Stepwise mutation of a computed minibinder against ribosome maturation factor RimP

The target was ribosome maturation factor RimP from a Spirochaetota bacterium, a protein that helps the small ribosomal subunit mature; the chain used may be only one domain of it. The binder was a minibinder of 63 residues. Every structure and every outcome below was computed by a structure prediction model, and none was measured in an assay.

Target sequence: MWLKDIIMNELIKVVKPLYIKVVELLVKENKSGLSINVVIEKDGGVTIDDCEKVTRLLNDRLSMLQELEVENYRLQVSSPGLSRVFKKKDEYNIFKSRNVKIILKEPLTSNSEKSVNNLTDSLIYEGTLLGLEDDIVKIRDNKDRIVEIPYDKIQKTKLNG
Starting binder sequence: QEPEIISRQVFRIIFEGEEYYIVVEETEETRRRIYYRLRIEDGRIILTPLGEEEEPLTEEEQQ

Co-folded model of the target and the binder:
Amino acid sequence: MWLKDIIMNELIKVVKPLYIKVVELLVKENKSGLSINVVIEKDGGVTIDDCEKVTRLLNDRLSMLQELEVENYRLQVSSPGLSRVFKKKDEYNIFKSRNVKIILKEPLTSNSEKSVNNLTDSLIYEGTLLGLEDDIVKIRDNKDRIVEIPYDKIQKTKLNG
Amino acid sequence: QEPEIISRQVFRIIFEGEEYYIVVEETEETRRRIYYRLRIEDGRIILTPLGEEEEPLTEEEQQ
Repeated sequence: MWLKDIIMNELIKVVKPLYIKVVELLVKENKSGLSINVVIEKDGGVTIDDCEKVTRLLNDRLSMLQELEVENYRLQVSSPGLSRVFKKKDEYNIFKSRNVKIILKEPLTSNSEKSVNNLTDSLIYEGTLLGLEDDIVKIRDNKDRIVEIPYDKIQKTKLNG
Repeated sequence: QEPEIISRQVFRIIFEGEEYYIVVEETEETRRRIYYRLRIEDGRIILTPLGEEEEPLTEEEQQ
């Protein structure tokens, strides 16, 4: 709870200078200790060296935290998988420029109207993610067209990579 | 204040079915070895720290 917030604050101090984004921070406390799992992303792709730098620098900071001095903890830093399913809204801005597959709950056409270009009668859209703004997700499809998808119509988005 | 790193080497080693990622960094006076377990699963890089060692360089190594 607040321990996760404390760890997130230290993590942000590590990743910002490296131009690395935090995709996910999961902190679980159980009888065997504390588990800290971090997923990171970087423009151009995450390397093993990126994961190493984040791991080393975060460990240095966590070793100095009073809140963790008596805790046995395990730290794990990873990149996203090739087919990661998005879990949070902010991931649409984290994964800009990545290829995605978006599955809709319902067609884009309102009131059953169909597009002349047939873009809006499908439930599945693939393309390069351009981001999310004002609850609209934009992708660039394989015909170089901008497809605007309301966030609330999305059932599932995954990296298509 | 912090010593400048003048050499950095990386080794990927498979031992008993597990892959390890070992970083060796040297300054003018010390050598540091940092050990990780490395897994790559469906393109996902998973790195887990295992520990580190630091030793002074010998006079011969320092030149």

In the starting design, strand 4 of the binder lay along a target strand and the loop after it. Binder Ile45 and Leu47 shared backbone hydrogen bonds with target Ser79 and Val77. The side chain of Ile45 was buried against target Thr47, Ile48, Cys51 and Ser79, while Leu47 covered Cys51 and Glu52. Binder Arg44 hydrogen-bonded to target Ser78 and lay over Pro80 and Gly81, and Ile46 met Gln76 and Ser78. The other strands faced a target helix. There, binder Arg8 formed salt bridges with target Asp49 and Glu52, Tyr36 hydrogen-bonded to Glu52 and covered Thr55, and Tyr21 and Leu38 rested on Ile48. This design was the first incumbent; each step altered the incumbent of the moment, which was replaced only by a design predicted to be better.

Step 1 combined Val23→Thr, in strand 2, with Gly43→Asp, in the loop before strand 4. The pair was predicted to be beneficial, and both mutations were carried forward in a new incumbent. Binder Thr23 kept Val23's contact with target Glu52. Asp43 rested on target Leu82, where Gly43 had only grazed the loop from Ser79 to Leu82. Elsewhere, binder Arg32 gained a salt bridge with target Asp60, and Asp42 lost a backbone hydrogen bond with Leu82. The side chain that glycine lacks may have helped, but the two mutations were not separated.

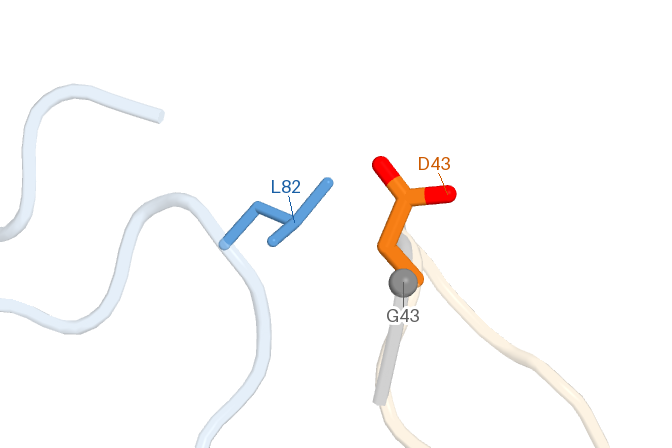
Gly43→Asp in close-up, with the old side chain in gray, the new one in orange and target residue Leu82 in blue. Throughout, dashed lines are the polar contacts of just the one model drawn; some don't hold up in repeat predictions, and the text doesn't count them.

Step 2 was Arg44→Lys, at the start of strand 4. It was expected to be a much weaker binder, so the incumbent stayed. Arg44 had hydrogen-bonded to target Ser78 and to the backbone of Ser79, and had covered Pro80 and Gly81. The model reached no reliable placement for the lysine variant. Since lysine keeps the positive charge, the contacts give no clear reason for so large a drop.

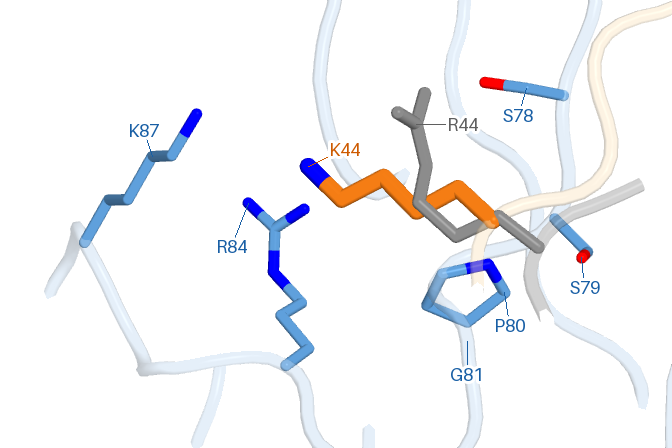
Arg44→Lys, with the variant laid onto the earlier design's pose, near target residues Ser78, Ser79, Pro80, Gly81, Arg84 and Lys87.

Step 3 was Glu54→Ile, near the end of strand 4. The calculation strongly disfavored it, and the incumbent was kept. Glu54 had made no steady contact with the target, and the variant's placement could not be trusted. The interface therefore does not explain this result.

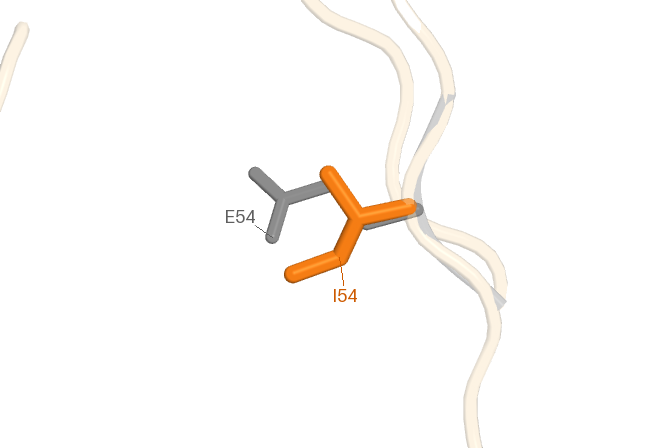
Glu54→Ile, with the variant laid onto the earlier design's pose and no target residue close enough to be drawn.

Step 4 was Tyr36→Ser, in strand 3. It was expected to reduce affinity sharply, and the incumbent remained. Tyr36 had hydrogen-bonded to target Glu52 and packed against Glu52 and Thr55; Ser36 touched nothing steadily, and the binder was placed differently. Serine is probably too small to replace the tyrosine ring here.

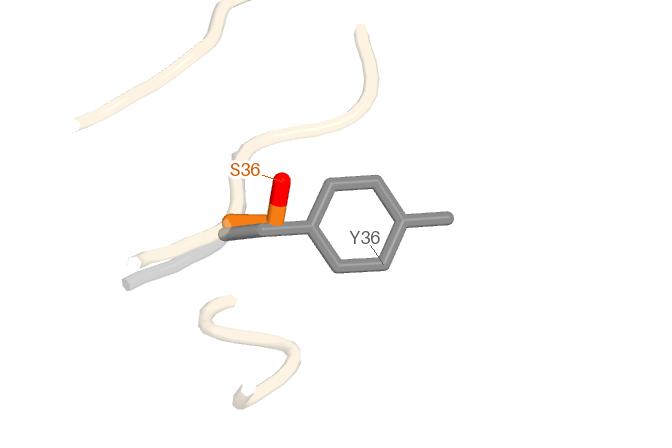
Tyr36→Ser, with the old binder laid onto the new pose and no target residue close enough to be drawn.

Step 5 combined Ile34→Ala in strand 3 with Arg44→Phe and Ile45→Gly in strand 4. The set was predicted to be severely deleterious and was dropped. In the incumbent, Ile34 lay against target Arg56, Arg44 made its hydrogen bonds to Ser78 and Ser79, and Ile45 filled the space beside Thr47, Ile48 and Cys51. No dependable pose was found for the variant. Two nonpolar side chains were cut down and a charge was removed, any of which could have contributed.

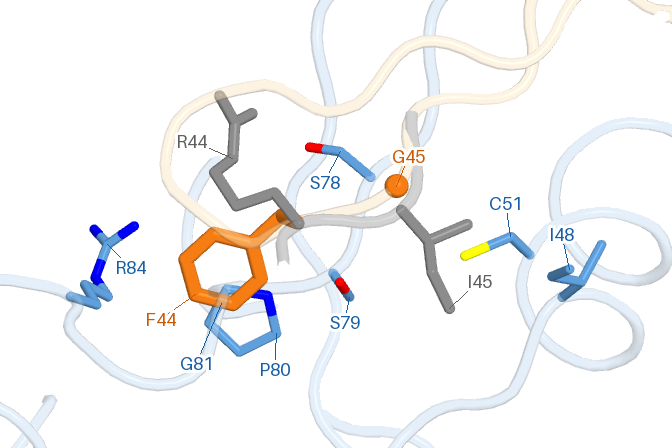
Ile45→Gly and Arg44→Phe, with the variant laid onto the earlier design's pose, near target residues Ile48, Cys51, Ser78, Ser79, Pro80, Gly81 and Arg84.

Step 6 was Tyr36→Asp. The variant was expected to be a far weaker binder, leaving the incumbent in place. The tyrosine's hydrogen bond to target Glu52 and its packing on Glu52 and Thr55 were at stake, and the model could not place the variant with confidence. Aspartate lacks the aromatic ring and would also bring a negative charge towards the acidic Glu52, a likely source of repulsion.

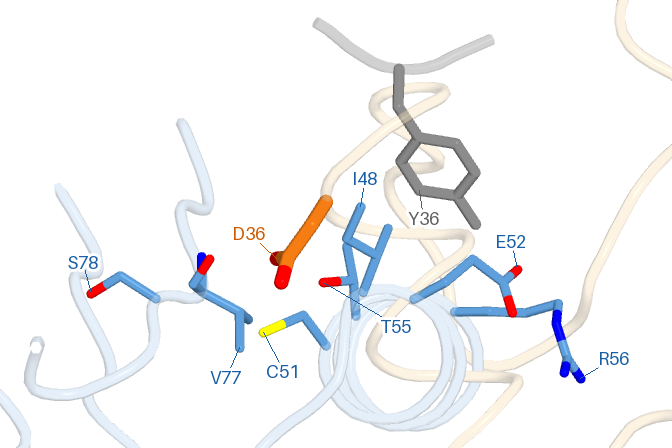
Tyr36→Asp, with the variant laid onto the earlier design's pose, near target residues Ile48, Cys51, Glu52, Thr55, Arg56, Val77 and Ser78.

Step 7 combined Asp42→Gly, in the loop, with Ile45→Leu. Together they were strongly disfavored by the calculation, and neither was kept. Gly42 lost Asp42's faint touch on target Gly81 and Leu82. Leu45 preserved the backbone hydrogen bonds with Ser79 and the contacts with Thr47 and Ile48, but no longer reached Cys51. Binder Asp43 even gained hydrogen bonds to the backbone of Leu82 and Ser83. The altered fit of leucine may have mattered, though the changes seem small beside the predicted loss.

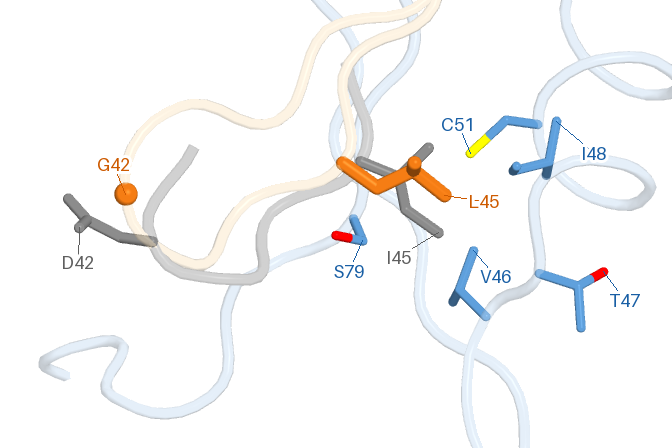
Ile45→Leu and Asp42→Gly, near target residues Val46, Thr47, Ile48, Cys51 and Ser79.

Step 8 was Arg8→Val, in strand 1. It was predicted to be highly deleterious, and the incumbent stood. Arg8 had formed a salt bridge with target Glu52, although it also sat close to the like charge of Arg56. The valine variant had no reliable pose. Valine carries no charge to pair with the acidic Glu52, which may account for the drop.

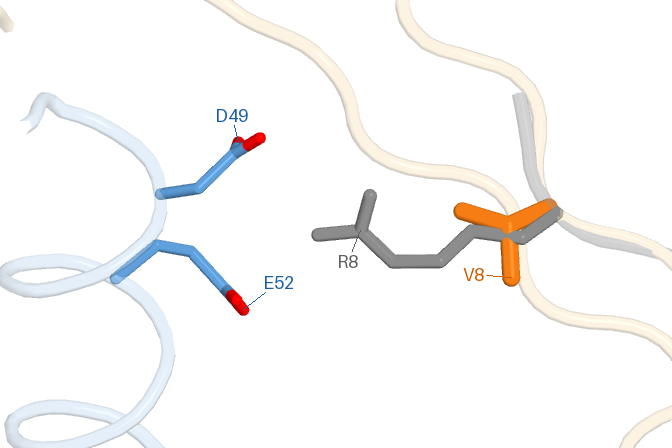
Arg8→Val, with the variant laid onto the earlier design's pose, near target residues Asp49 and Glu52.

Step 9 was Arg44→His. It was predicted to be neutral, and the incumbent was retained. His44 kept the hydrogen bond to the backbone of target Ser79 and the contact with Gly81, but gave up the bond to Ser78 and the contact with Pro80. Binder Ile40 gained a contact with Ile48, and the backbones of Asp42 and Asp43 gained hydrogen bonds to Leu82 and Ser79. Histidine's polar side chain may have been sufficient here.

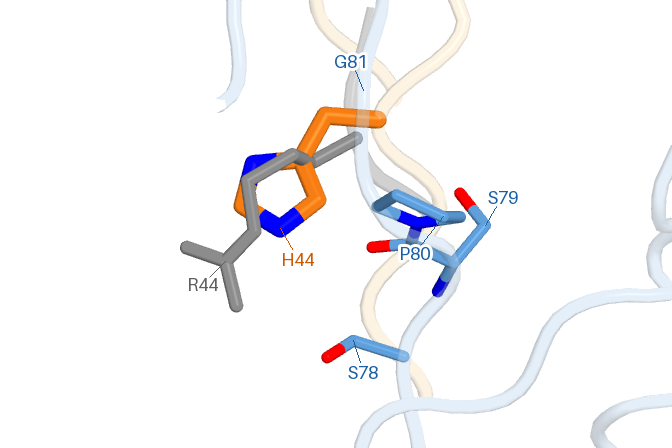
Arg44→His, near target residues Ser78, Ser79, Pro80 and Gly81.

Step 10 combined Glu25→Trp in strand 2, Tyr36→His in strand 3 and Ile46→Asn in strand 4. This set was expected to bind much more weakly, and the incumbent was unchanged. Glu25 had barely met target Arg56, Tyr36 had held Glu52 and Thr55, and Ile46 had covered Gln76 and Ser78. The model gave no trustworthy pose, so the harm cannot be assigned to any one mutation.

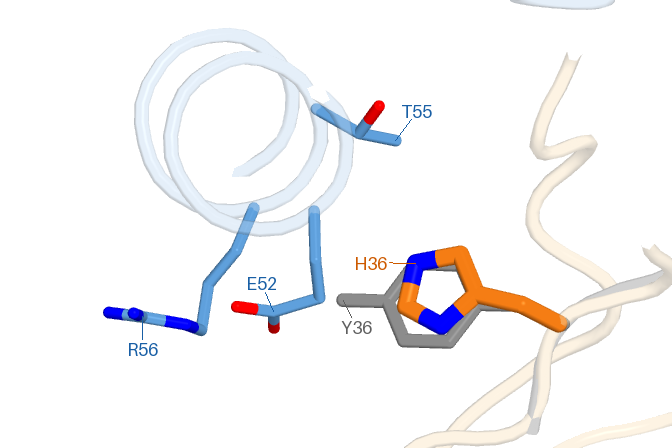
Tyr36→His, with the variant laid onto the earlier design's pose, near target residues Glu52, Thr55 and Arg56.

Step 11 combined Thr23→Val, a return to the starting residue, with Ile45→Leu. The pair was expected to reduce affinity greatly and was not carried forward. Val23 still touched target Glu52, while Leu45 again kept its backbone bonds with Ser79 but lost Cys51. Binder Arg32 also lost its salt bridge with Asp60. Poorer packing by leucine is one possible cause, but the two mutations were not isolated.

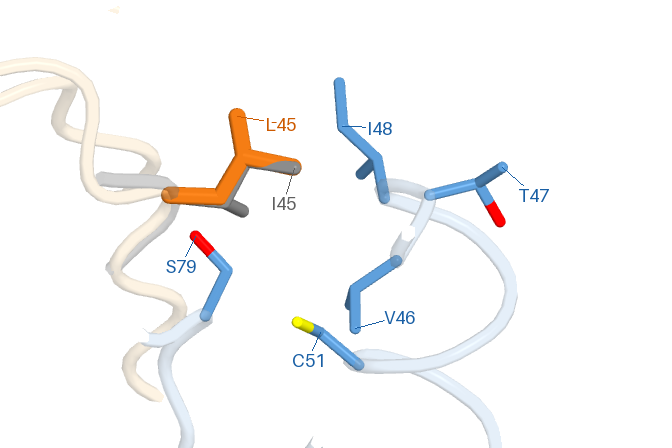
Ile45→Leu, near target residues Val46, Thr47, Ile48, Cys51 and Ser79.

Step 12 combined Val10→Thr in strand 1, Glu28→Pro in a loop and Pro49→Leu in strand 4. The calculation favored the set, and all three mutations entered a new incumbent. Positions 10 and 28 made no steady target contact before or after. Leu49 gained a backbone hydrogen bond with target Leu75, and its side chain packed on Asn59 instead of Thr55 and Leu75. Binder Thr23 and Thr48 gained hydrogen bonds to Glu52 and Gln76, while Arg8 exchanged its salt bridge with Glu52 for packing on Arg56. The new backbone bond may have helped, but no single mutation can be credited.

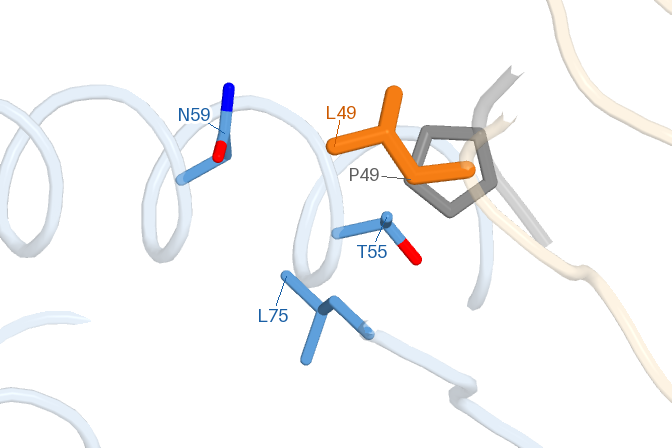
Pro49→Leu, near target residues Thr55, Asn59 and Leu75.

Step 13 combined Glu25→Asp with Tyr36→Ser. The result was predicted to be strongly deleterious, and the incumbent held. Asp25 kept the salt bridge that Glu25 had made with target Arg56, as its matching charge would allow. Ser36 again lost all steady contact with Glu52 and Thr55, so the missing tyrosine is the likelier cause, though the pair was tested together.

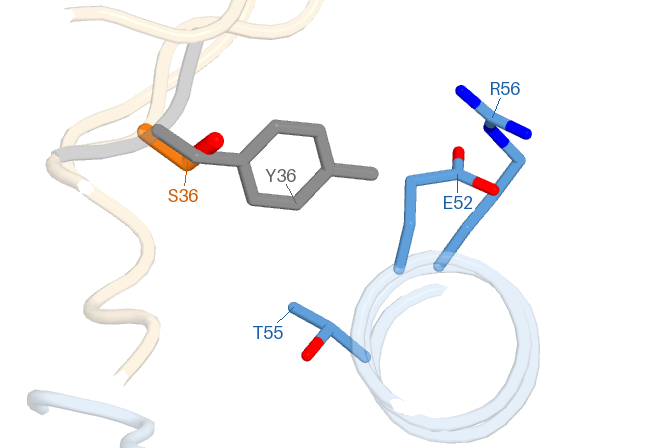
Tyr36→Ser, near target residues Glu52, Thr55 and Arg56.

Step 14 was Arg44→Lys again, now in the newer incumbent. This time it was predicted to be neutral, and Arg44 was retained. Lys44 lost the hydrogen bonds to target Ser78 and Ser79 but still lay over Ser79, Pro80 and Gly81. The retained positive charge and length may have compensated; why the earlier background responded so differently is not clear from the contacts.

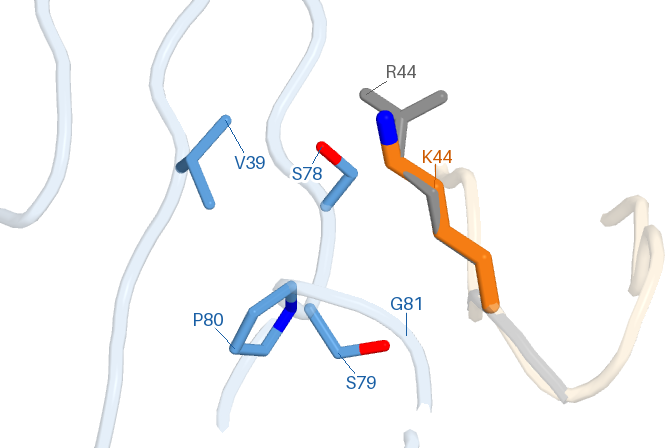
Arg44→Lys, near target residues Val39, Ser78, Ser79, Pro80 and Gly81.

Step 15 combined Glu25→Pro, Asp43→Arg and Glu52→Leu, the last in the binder's strand 4. The trio was expected to be a much weaker binder and was rejected. Pro25 lost the salt bridge with target Arg56, and Leu52 lost the hydrogen bond that binder Glu52 had made to Asn59. Arg43 still rested on Leu82. Removing two acidic side chains that had made polar contacts may have hurt, but the shares are unknown.

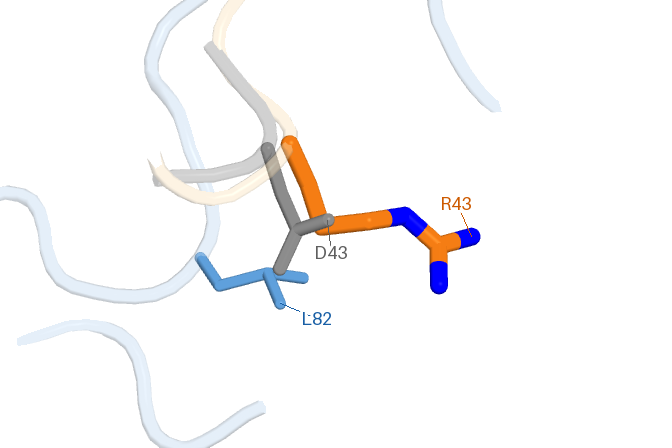
Asp43→Arg, near target residue Leu82.

Step 16 was Ile34→Leu, in strand 3. No real change in affinity was predicted, and the incumbent stayed. Both side chains packed on target Arg56, which fits their similar size and nonpolar character.

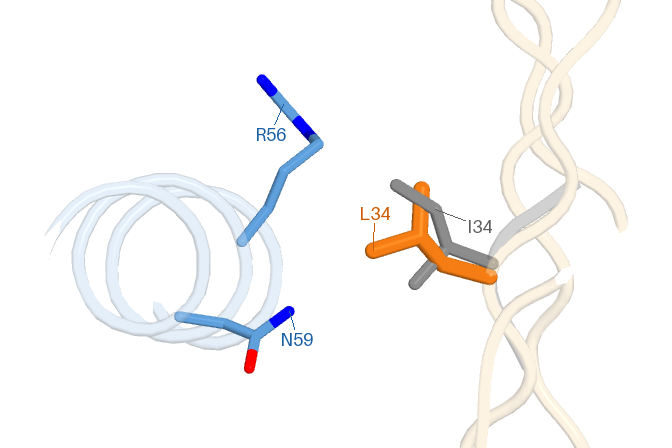
Ile34→Leu, near target residues Arg56 and Asn59.

Step 17 was Tyr21→Leu, in strand 2. It was expected to enhance affinity, and the mutation was carried into a new incumbent. Leu21 kept the packing on target Ile48 and Glu52 but gave up Tyr21's hydrogen bond to Asp49. In addition, binder Glu52 no longer sat close to the like charge of target Asp60. A nonpolar side chain may simply suit Ile48 well enough to outweigh the lost bond.

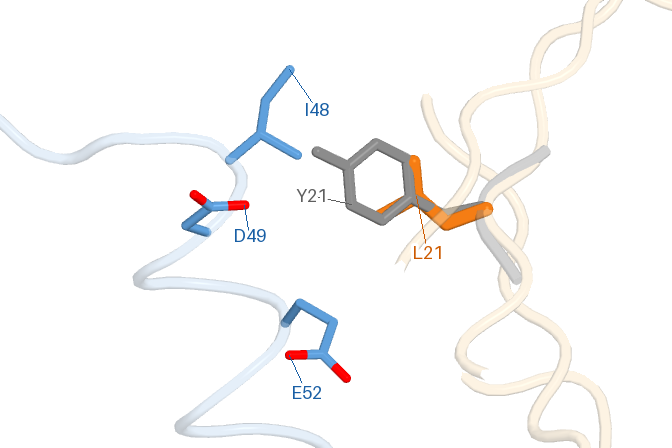
Tyr21→Leu, near target residues Ile48, Asp49 and Glu52.

Step 18 combined Arg12→Tyr in strand 1, Arg39→Glu in strand 3 and Ile45→Leu in strand 4. It was strongly disfavored by the calculation, and the incumbent was not replaced. Arg12 had only brushed target Ile48 and Arg39 had touched nothing steadily, whereas Ile45 had been well packed. With no dependable pose, the cause remains open.

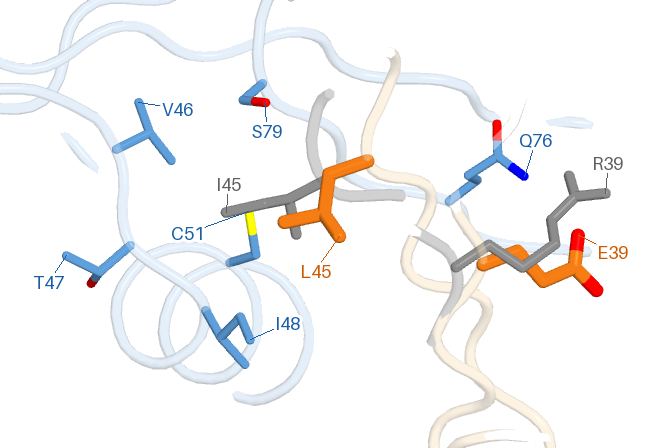
Ile45→Leu and Arg39→Glu, with the variant laid onto the earlier design's pose, near target residues Val46, Thr47, Ile48, Cys51, Gln76 and Ser79.

The best design overall was therefore the incumbent from step 17, carrying Val10→Thr, Tyr21→Leu, Val23→Thr, Glu28→Pro, Gly43→Asp and Pro49→Leu. It was predicted to be a far stronger binder than the starting design, with a confidently modelled interface.

Final binder sequence: QEPEIISRQTFRIIFEGEEYLITVEETPETRRRIYYRLRIEDDRIILTLLGEEEEPLTEEEQQ

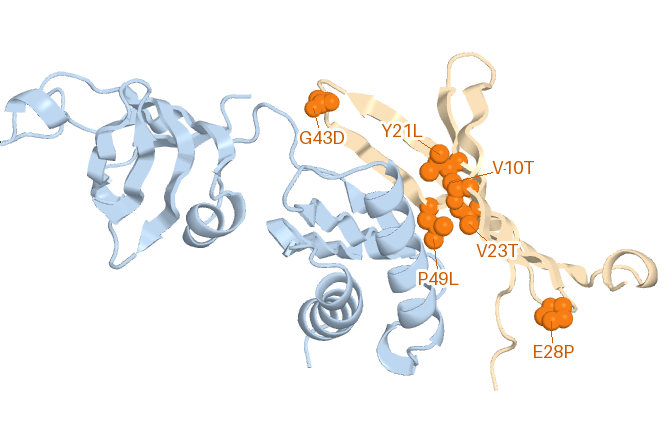
The whole final complex, with the target in pale blue, the binder in pale orange and the side chains that differ from the start shown as orange spheres.

For this target, the predictions favor a binder strand that hydrogen-bonds along the backbone from Leu75 to Ser79, with nonpolar side chains at binder positions 45 and 47 covering Ile48, Cys51 and Glu52. Isoleucine is the safer choice at 45, because every set containing leucine or glycine there fared far worse, though neither was tested alone. Position 36 wants tyrosine: serine and aspartate each failed alone, and histidine failed within a set. Position 21 favors leucine over tyrosine, and position 34 accepts isoleucine or leucine against Arg56. Position 8 favors arginine over uncharged valine beside an acidic patch. Position 44 suits a polar side chain that can lie over the Ser78 to Gly81 loop; histidine and, in the later background, lysine matched arginine, but lysine's earlier failure calls for caution. An acidic residue at 25 can pair with Arg56. Threonine at 23, aspartate at 43 and leucine at 49 appeared in favored sets, without proof of their separate worth. The predictions advise against shrinking or charging position 36, removing the charge at position 8, and assuming that a residue away from the interface is free to change, since Glu54→Ile alone was heavily disfavored.